# Designing a minibinder against a clostridial cofactor biosynthesis protein

The target is a dinitrogenase iron-molybdenum cofactor biosynthesis domain-containing protein from Clostridia.

Target sequence: MLIAVTSTGNALDSFIDERFGRCKYFIIINPQTKEYEAIENEYSNSAHGTGVQVAQFIVDKGVSAIITGYVGPNAISILNEAGIEIYSANSISVKEALENYFQGKLHKVSSPIKPHKNQ

Starting binder sequence: MEKILKYLTKEVLEFVRSGNEKDRNYYIRLIYILLDDFDNFSDLLYELFKRVYKEANKKQKEFLLEFIREFFKWANDSEEFYKDLVKRLKKLN

Predicted complex (target, then binder):
């Protein structure tokens, strides 16, 4: 079982990157062994849209779930069709997000999460 | 596609008219969520900001340009894309 997490850095102490298609890194982890791979996102600086291309990249990694922030409707469709569950997290570390995922505390995403206005 | 642009144009116009900087992060993320899914993201982003820019008065244009700078800072897009987009908008003056 593998889980993908979008991350601002290459370590489990890095924060969640809330940008699905433009995150800095993908953390691909086996949560039973704690072994993980950190992969730089080649699309992070693209002038083209990235959501669909990153979704296909995640599908090709064979993960069961992804933990990320904001994700668009086309990317959601691709991930769901591949049987990949999507969970949202923000403002916490990769390690904290994984802990919350296993405790059943993360929100499962079935449609784009609309941001909230501050205050 | 046109529906998304019309919706976002209305939303961002309300934002620049209000001048309410506390809502900046909401609008940055709203634009990103809806447009980054599309292969022609750069064209759609320019079209959105062009529509808003053309309807904005001088103070609102300044507010929009500051917002665009913050958008590109957060989205981590190339500096070249940002500079080209701003240059194209300013030619509309």
């Amino acid at each position: 079982m593998l889980i993908a997490v979008t991350s601002t850095g290459n370590a489990l102490d890095s924060f969640i990157d809330e940008r699905f298609g433009r995150c800095k890194y993908f953390i691909i982890i086996n949560p039973q062994t704690k072994e993980y791979e950190a992969i730089e996102n080649e699309y992070s600086n693209s002038a083209h849209g990235t959501g669909v291309q990153v979704a296909q990249f995640i599908v090709d990694k064979g993960v069961s779930a992804i933990i990320t922030g904001y994700v668009g409707p086309n990317a959601i469709s691709i991930l769901n069709e591949a049987g990949i569950e999507i969970y949202s997290a923000n403002s916490i570390s990769v390690k904290e997000a994984l802990e919350n995922y296993f405790q059943g505390k993360l929100h499962k995403v079935s449609s784009p999460i609309k941001p909230h206005k501050n205050q | 596609m046109e529906k998304i642009l019309k919706y976002l144009t209305k939303e961002v116009l309300e934002f620049v008219r209000s001048g309410n900087e506390k809502d900046r992060n909401y609008y940055i993320r709203l634009i990103y969520i809806l447009l980054d899914d599309f292969d022609n993201f750069s064209d759609l982003l320019y079209e959105l900001f062009k529509r808003v820019y053309k309807e904005a008065n001088k103070k609102q244009k300044e507010f929009l340009l500051e917002f665009i700078r913050e958008f590109f800072k957060w989205a981590n897009d190339s500096e070249e894309f940002y500079k080209d987009l701003v240059k194209r908008l300013k030619k509309l003056n």

All structures and shifts in binding described here are computed, not measured.

## The central helix and the loop after it

The binder's loop residue D37 rests against target G72 and N74 and hydrogen-bonds to the N74 backbone. Does D37→Y hurt or help binding?

It is predicted to hurt, so D37 stays. The tyrosine lies against target P73 and N74 without the hydrogen bond, and binder D36 loses its bonds to the backbone of target T50 and G51. New polar contacts from binder D39, A75 and D77 do not make up for this. The bulky ring probably unsettles a closely fitted loop.

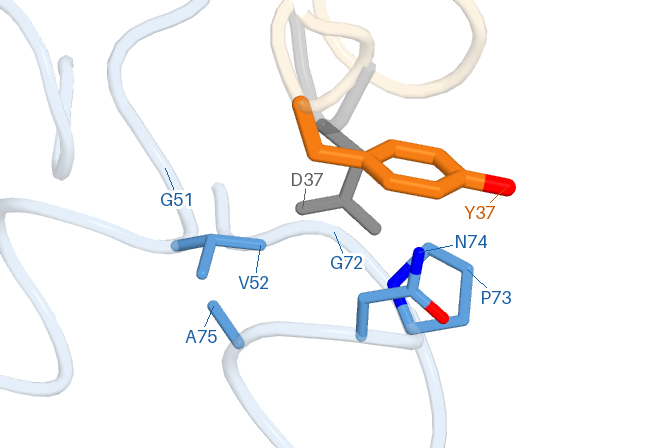
D37→Y beside target G72, P73 and N74, with the old side chain gray, the new one orange and target residues blue. The close-ups each come from a single predicted structure, whose polar contacts are dashed; the text follows the consensus of the predictions, so the two can differ.

On binder helix 2, Y26 lies along target P115, H116 and K117, while Y32 touches target R19 and R22 and bonds to the backbone of F20 and G21. Does the Y26→R + Y32→H variant hold the target more tightly?

Seemingly not; its predicted grip loosens greatly, and both changes are dropped. No reliable bound arrangement emerges. Losing tyrosine surface and bringing arginine near target K117 could both contribute, but this round cannot separate them.

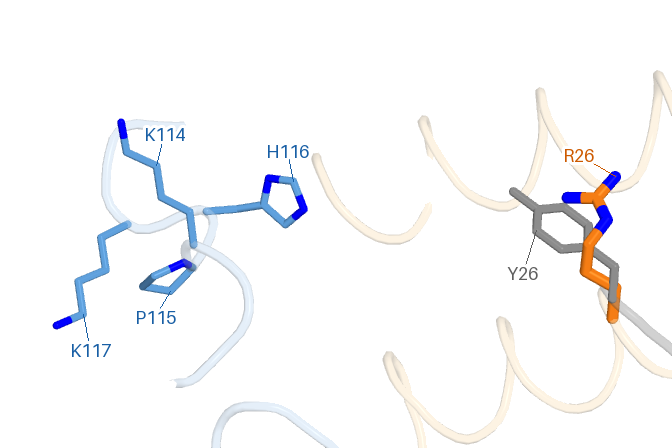
Y26→R near target P115, H116 and K117.

Binder F38 makes a backbone-to-backbone hydrogen bond with target G49. Would F38→H hurt the binder's grip?

No, binding is expected to hold steady. Histidine keeps the same bond, which suggests that the main chain does the work here. The running best retains F38.

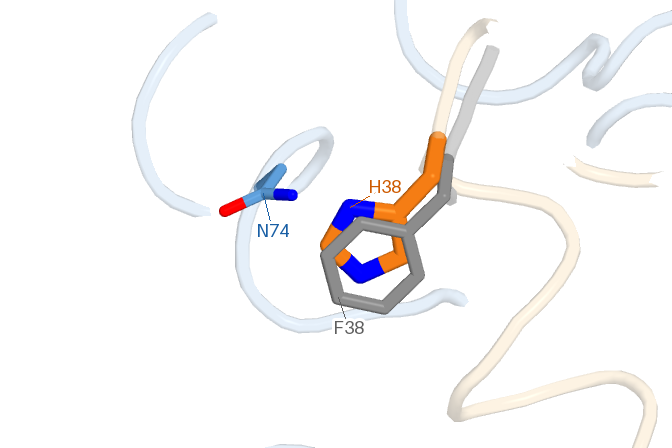
F38→H with target N74.

## Around the target's R19, R22 and S44–G49 loop

A75, on binder helix 4, only grazes target R19, R22 and S44. If I introduce A75→S, does binding go down?

Yes, predicted binding drops, and alanine stays. Serine grazes the same residues, so the contacts do not explain the loss. Its weaker preference for helices is one possibility.

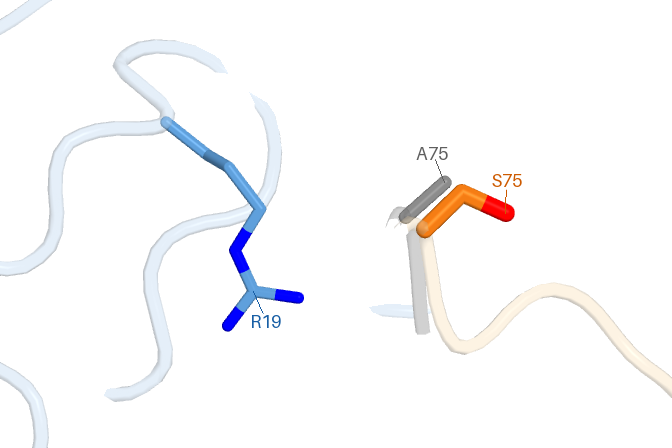
A75→S beside target R19.

Binder F41 sits against target H48 and G49, and binder D77 forms a salt bridge with target R22. Does F41→H + D77→L help or hurt?

It helps in the prediction, and both changes enter the running best. H41 keeps the old contacts, while L77 merely brushes target R22 and S46. Binder Y32 now reaches target Y70, and binder N76 settles against target N45 and bonds to the S44 backbone, although binder D36 loses a bond to the target's T50 backbone. Better seating of the neighbors may outweigh the lost salt bridge, but neither change can be credited alone.

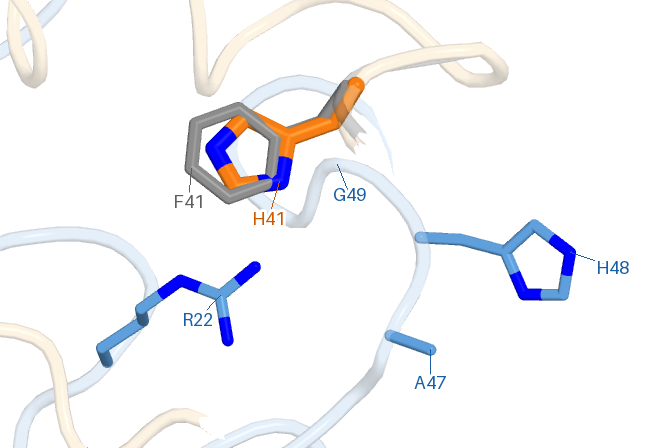
F41→H near target A47, H48 and G49.

## Helix 2 and its surroundings

Binder Y32 now nestles among target R19, R22 and Y70, hydrogen-bonding to the backbone of F20, G21 and R22. Does the Y32→R variant hold on more tightly?

Seemingly not; the modelled grip is far weaker, and the change is discarded. The binder has no dependable placement on the target. A flexible positive side chain is probably a poor substitute for a ring lying beside the target's arginines.

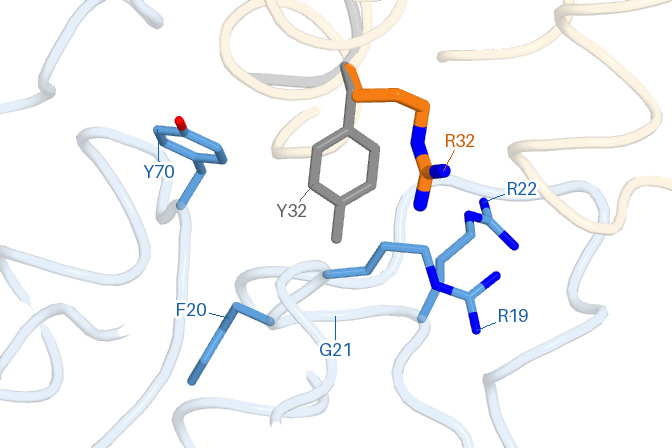
Y32→R among target R19, F20, G21, R22 and Y70.

Binder R29 forms a salt bridge with target E18 and leans on Y70 and P115. Would R29→Q hurt the grip?

Yes, it is predicted to weaken binding, so R29 remains. Glutamine touches and hydrogen-bonds to target Y70 but gives up E18 and P115. The site appears to suit a longer, positively charged side chain.

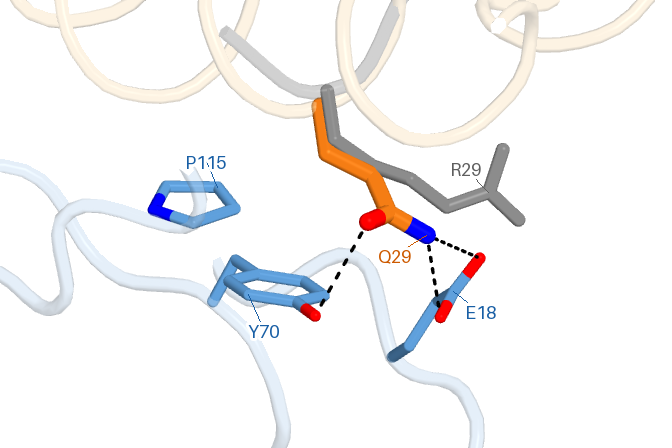
R29→Q with target E18, Y70 and P115.

K22, in the binder loop before helix 2, makes only glancing contact with target N118. If I introduce K22→T, does binding fall?

No, computed binding holds steady, and K22 is kept. Threonine gains a hydrogen bond to target N118, but a bond so near the end of the target chain may be worth little more than one to water.

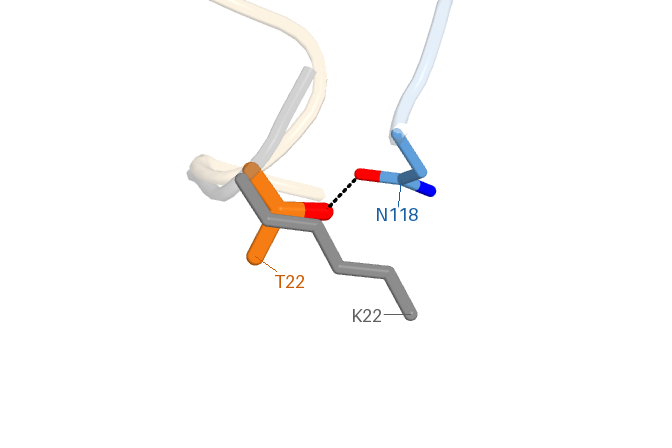
K22→T beside target N118.

Binder D36 lies against target R22 in a salt bridge, hydrogen-bonds to T50, and pairs its backbone with that of target T50 and G51. Does D36→A hurt or help?

It hurts predicted binding severely and is not adopted. No trustworthy bound structure is found. Alanine offers neither charge nor side-chain hydrogen bonds, so the carboxylate likely anchors this part of the binder.

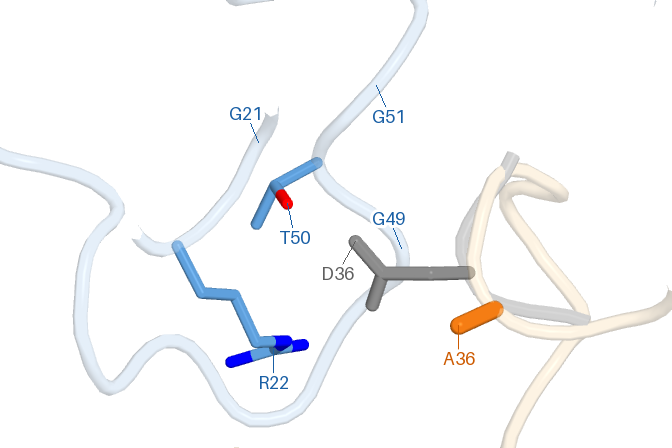
D36→A near target R22, T50 and G51.

Binder Y32 sets its ring against target R19, R22 and Y70 and its hydroxyl against the F20–R22 backbone. Does the Y32→L variant grip more firmly?

Apparently not; its computed hold loosens sharply, and tyrosine stays. The complex cannot be modelled with confidence. Leucine adds no charge, so repulsion cannot explain every loss at this position. The likelier common cause is the missing ring and hydroxyl.

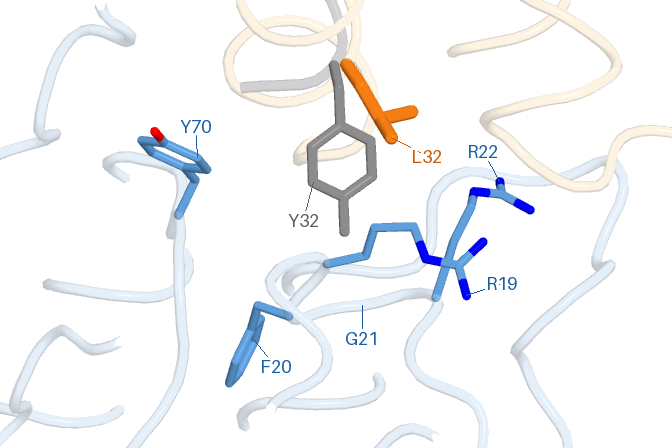
Y32→L among target R19, F20, G21, R22 and Y70.

Binder Y27 rests on target K117, while binder L77 skims target R22 and S46. Would Y27→R + L77→Y hurt the grip?

Yes, binding is expected to weaken, and the pair is set aside. R27 finds no lasting partner, whereas Y77 lies against target R22. Binder I33 and F81 gain contact with target P112 and A47 respectively, and binder N76 slips off target N45. Trading a ring for a positive charge near target K117 is a plausible cost, though either change could be responsible.

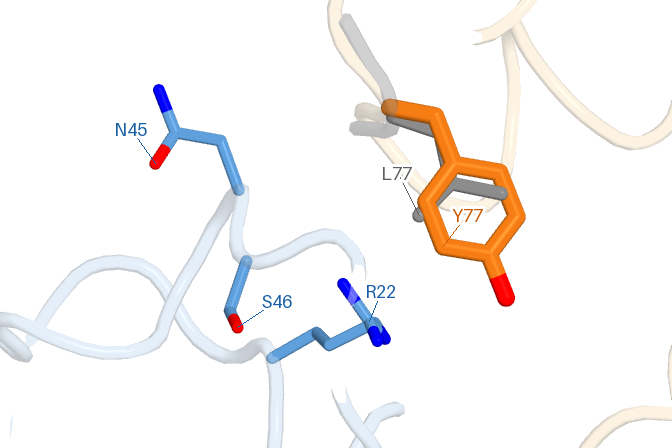
L77→Y near target R22, N45 and S46.

Binder I33 touches target Y70 and P115. If I introduce I33→V, does binding go down?

No, it stays level in the prediction, and I33 remains in the running best. Valine keeps target Y70 and exchanges P115 for V71. This nonpolar patch seems to accept either branched side chain.

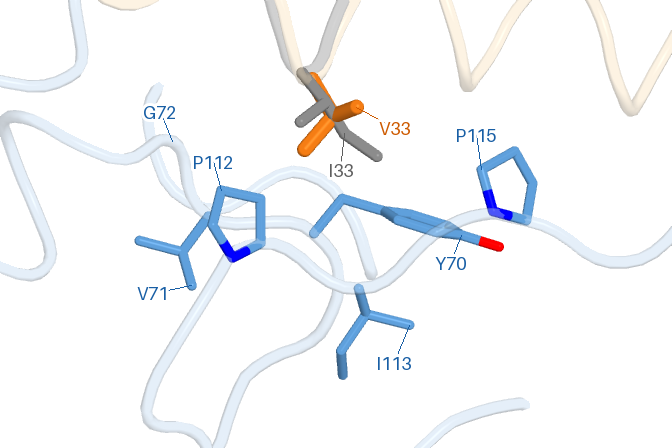
I33→V beside target Y70, V71 and P115.

Binder R29 pairs with target E18 and contacts Y70 and P115, while binder H41 sits on target H48 and G49. Does R29→E + H41→F help or hurt?

It is predicted to hurt greatly, so neither change is kept. E29 still touches target Y70 and P115 and bonds to Y70, but brings a negative charge close to E18. Binder W74 loses its hold on target E18, and binder N76 its contact with target N45. F41 touches what histidine did. Repulsion is the likeliest explanation, consistent with the milder loss from neutral glutamine at binder position 29, but the return to F41 may contribute.

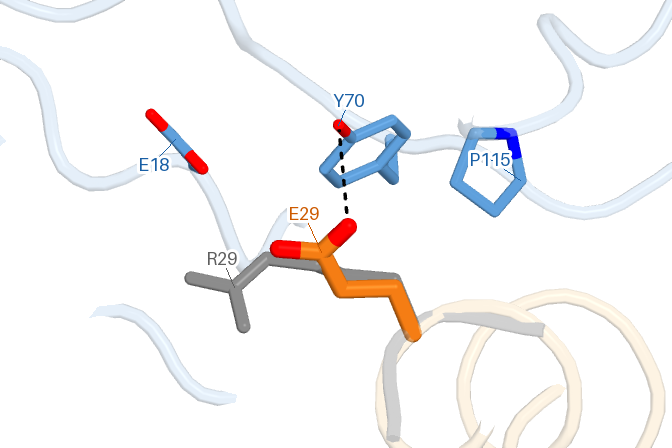
R29→E with target E18, Y70 and P115.

Binder Y32 engages the target's R19–R22 loop and Y70, while binder N76 bonds to the target's S44 backbone and touches N45. Does the Y32→I + N76→Y variant hold on more tightly?

Seemingly not; its predicted grip is much looser, and both changes are rejected. There is no reliable complex to inspect. The earlier replacements of binder Y32 suggest that losing it could suffice, leaving the effect of N76→Y unknown.

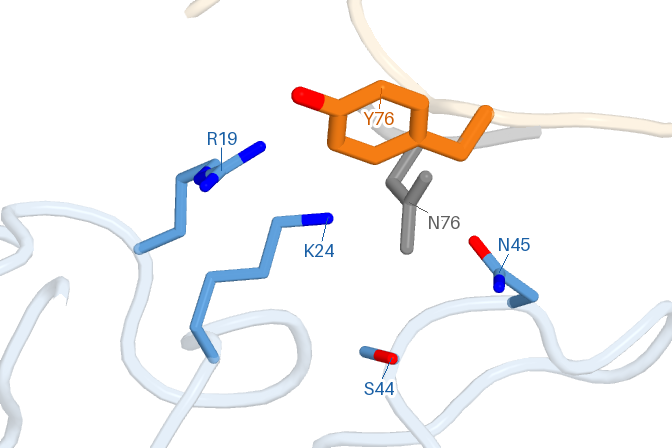
N76→Y near target R19, K24, S44 and N45.

## The flanks of the interface

The binder's loop residue D23 lies against target K117. Would D23→N hurt the grip?

No, it is predicted to improve it, and N23 joins the running best. Asparagine lies against the same lysine, so the contacts offer no clear reason. An acidic residue beside a basic one need not outperform its neutral counterpart.

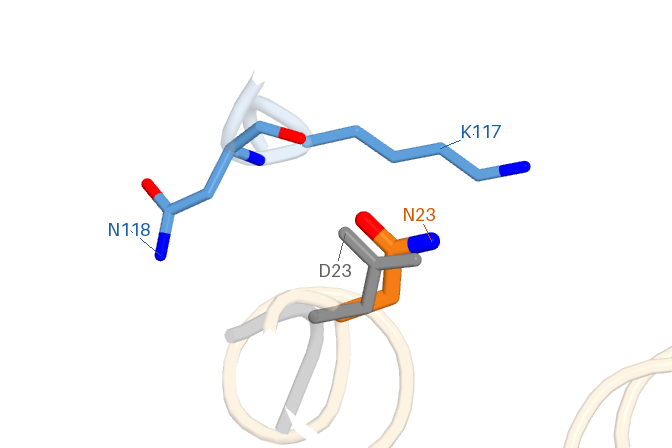
D23→N beside target K117 and N118.

F81, on binder helix 5, has no consistent target contact in the running best. If I introduce F81→L, does binding go down?

No, computed binding goes up, and L81 is carried forward. Leucine settles against target A47. Hydrogen bonds also appear from binder D39 to target Q53, binder S42 to the target's A47 backbone, and binder N76 to target R19. The smaller side chain may let the surrounding surfaces fit more closely.

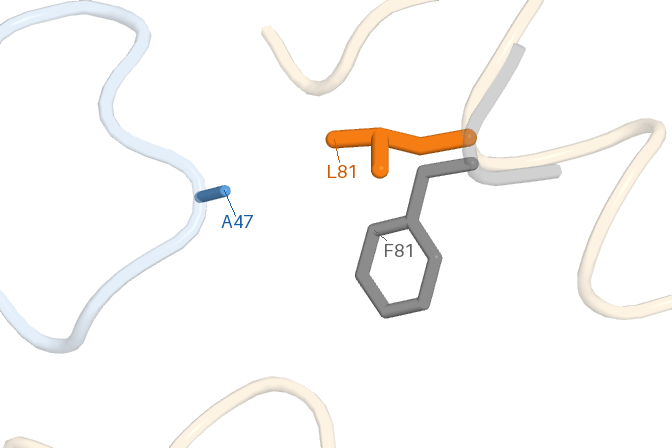
F81→L beside target A47.

Binder D39 bonds to target H48 through its backbone and to target Q53 through its side chain. Does D39→G hurt or help?

It hurts modelled binding, so D39 stays. Glycine loses these bonds and only brushes target H48 and G49. Besides removing the side chain, it probably makes the binder loop too flexible to hold its backbone in place.

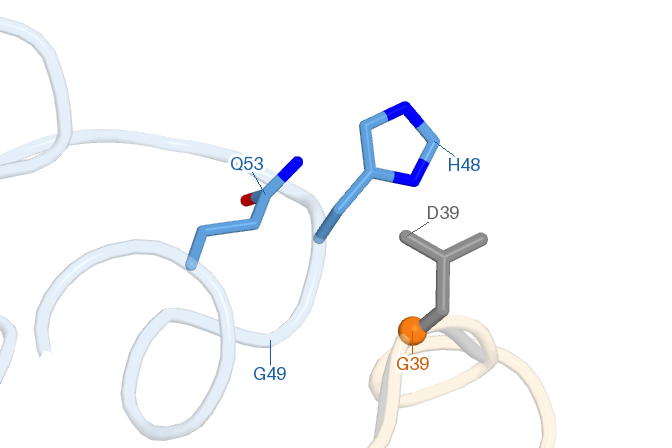
D39→G near target H48, G49 and Q53.

Binder K22 now bonds through its backbone to target N118. Does the K22→G variant hold the target more tightly?

Seemingly not; its predicted grip stays similar, and K22 is retained. Glycine hardly reaches target N118, and binder D39 loses its bond to target Q53. Neither bond therefore appears essential.

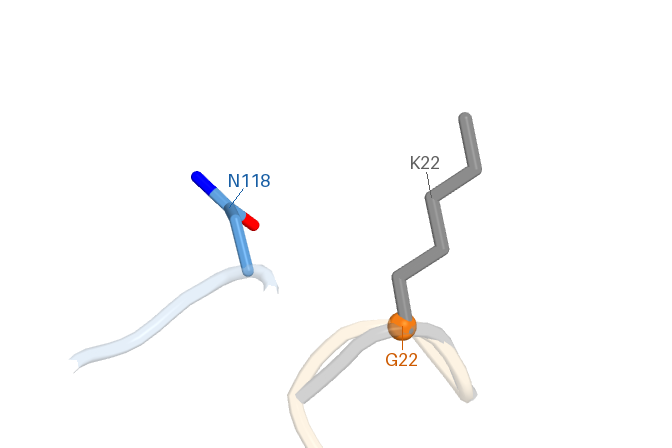
K22→G beside target N118.

## The whole interface

The best design carries D23→N + F41→H + D77→L + F81→L. It is predicted to bind far better than the starting design, and its interface is modelled with confidence.

Final binder sequence: MEKILKYLTKEVLEFVRSGNEKNRNYYIRLIYILLDDFDNHSDLLYELFKRVYKEANKKQKEFLLEFIREFFKWANLSEELYKDLVKRLKKLN

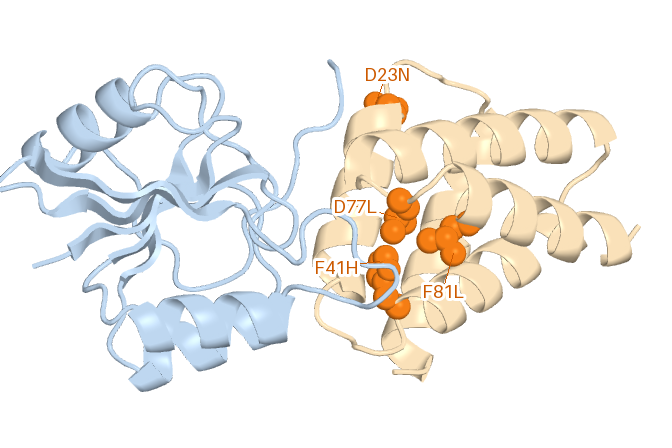
The final complex, with the target pale blue, the binder pale orange and side chains that differ from the start as orange spheres.

The predictions favor a binder anchored by helix 2. Binder position 32 wants tyrosine, with a ring to lie against target R19, R22 and Y70 and a hydroxyl to reach the nearby backbone. Position 36 wants aspartate for target R22 and T50, and position 29 wants arginine for target E18. Binder Y26 covers target P115–K117 and binder W74 engages target E18 and R19, though neither is tested alone.

Around this core, the predictions favor the binder's D37, D39 and A75, a neutral asparagine at 23, leucine at 81 against target A47, and H41 together with L77. Binder position 22 tolerates threonine or glycine, 33 accepts valine, and 38 accepts histidine.

They disfavor replacing binder Y32 or stripping the carboxylate from D36 most strongly. Other things to avoid in the binder are losing or reversing the positive charge at 29, a bulky ring at 37, glycine at 39, serine at 75, and R27 combined with Y77.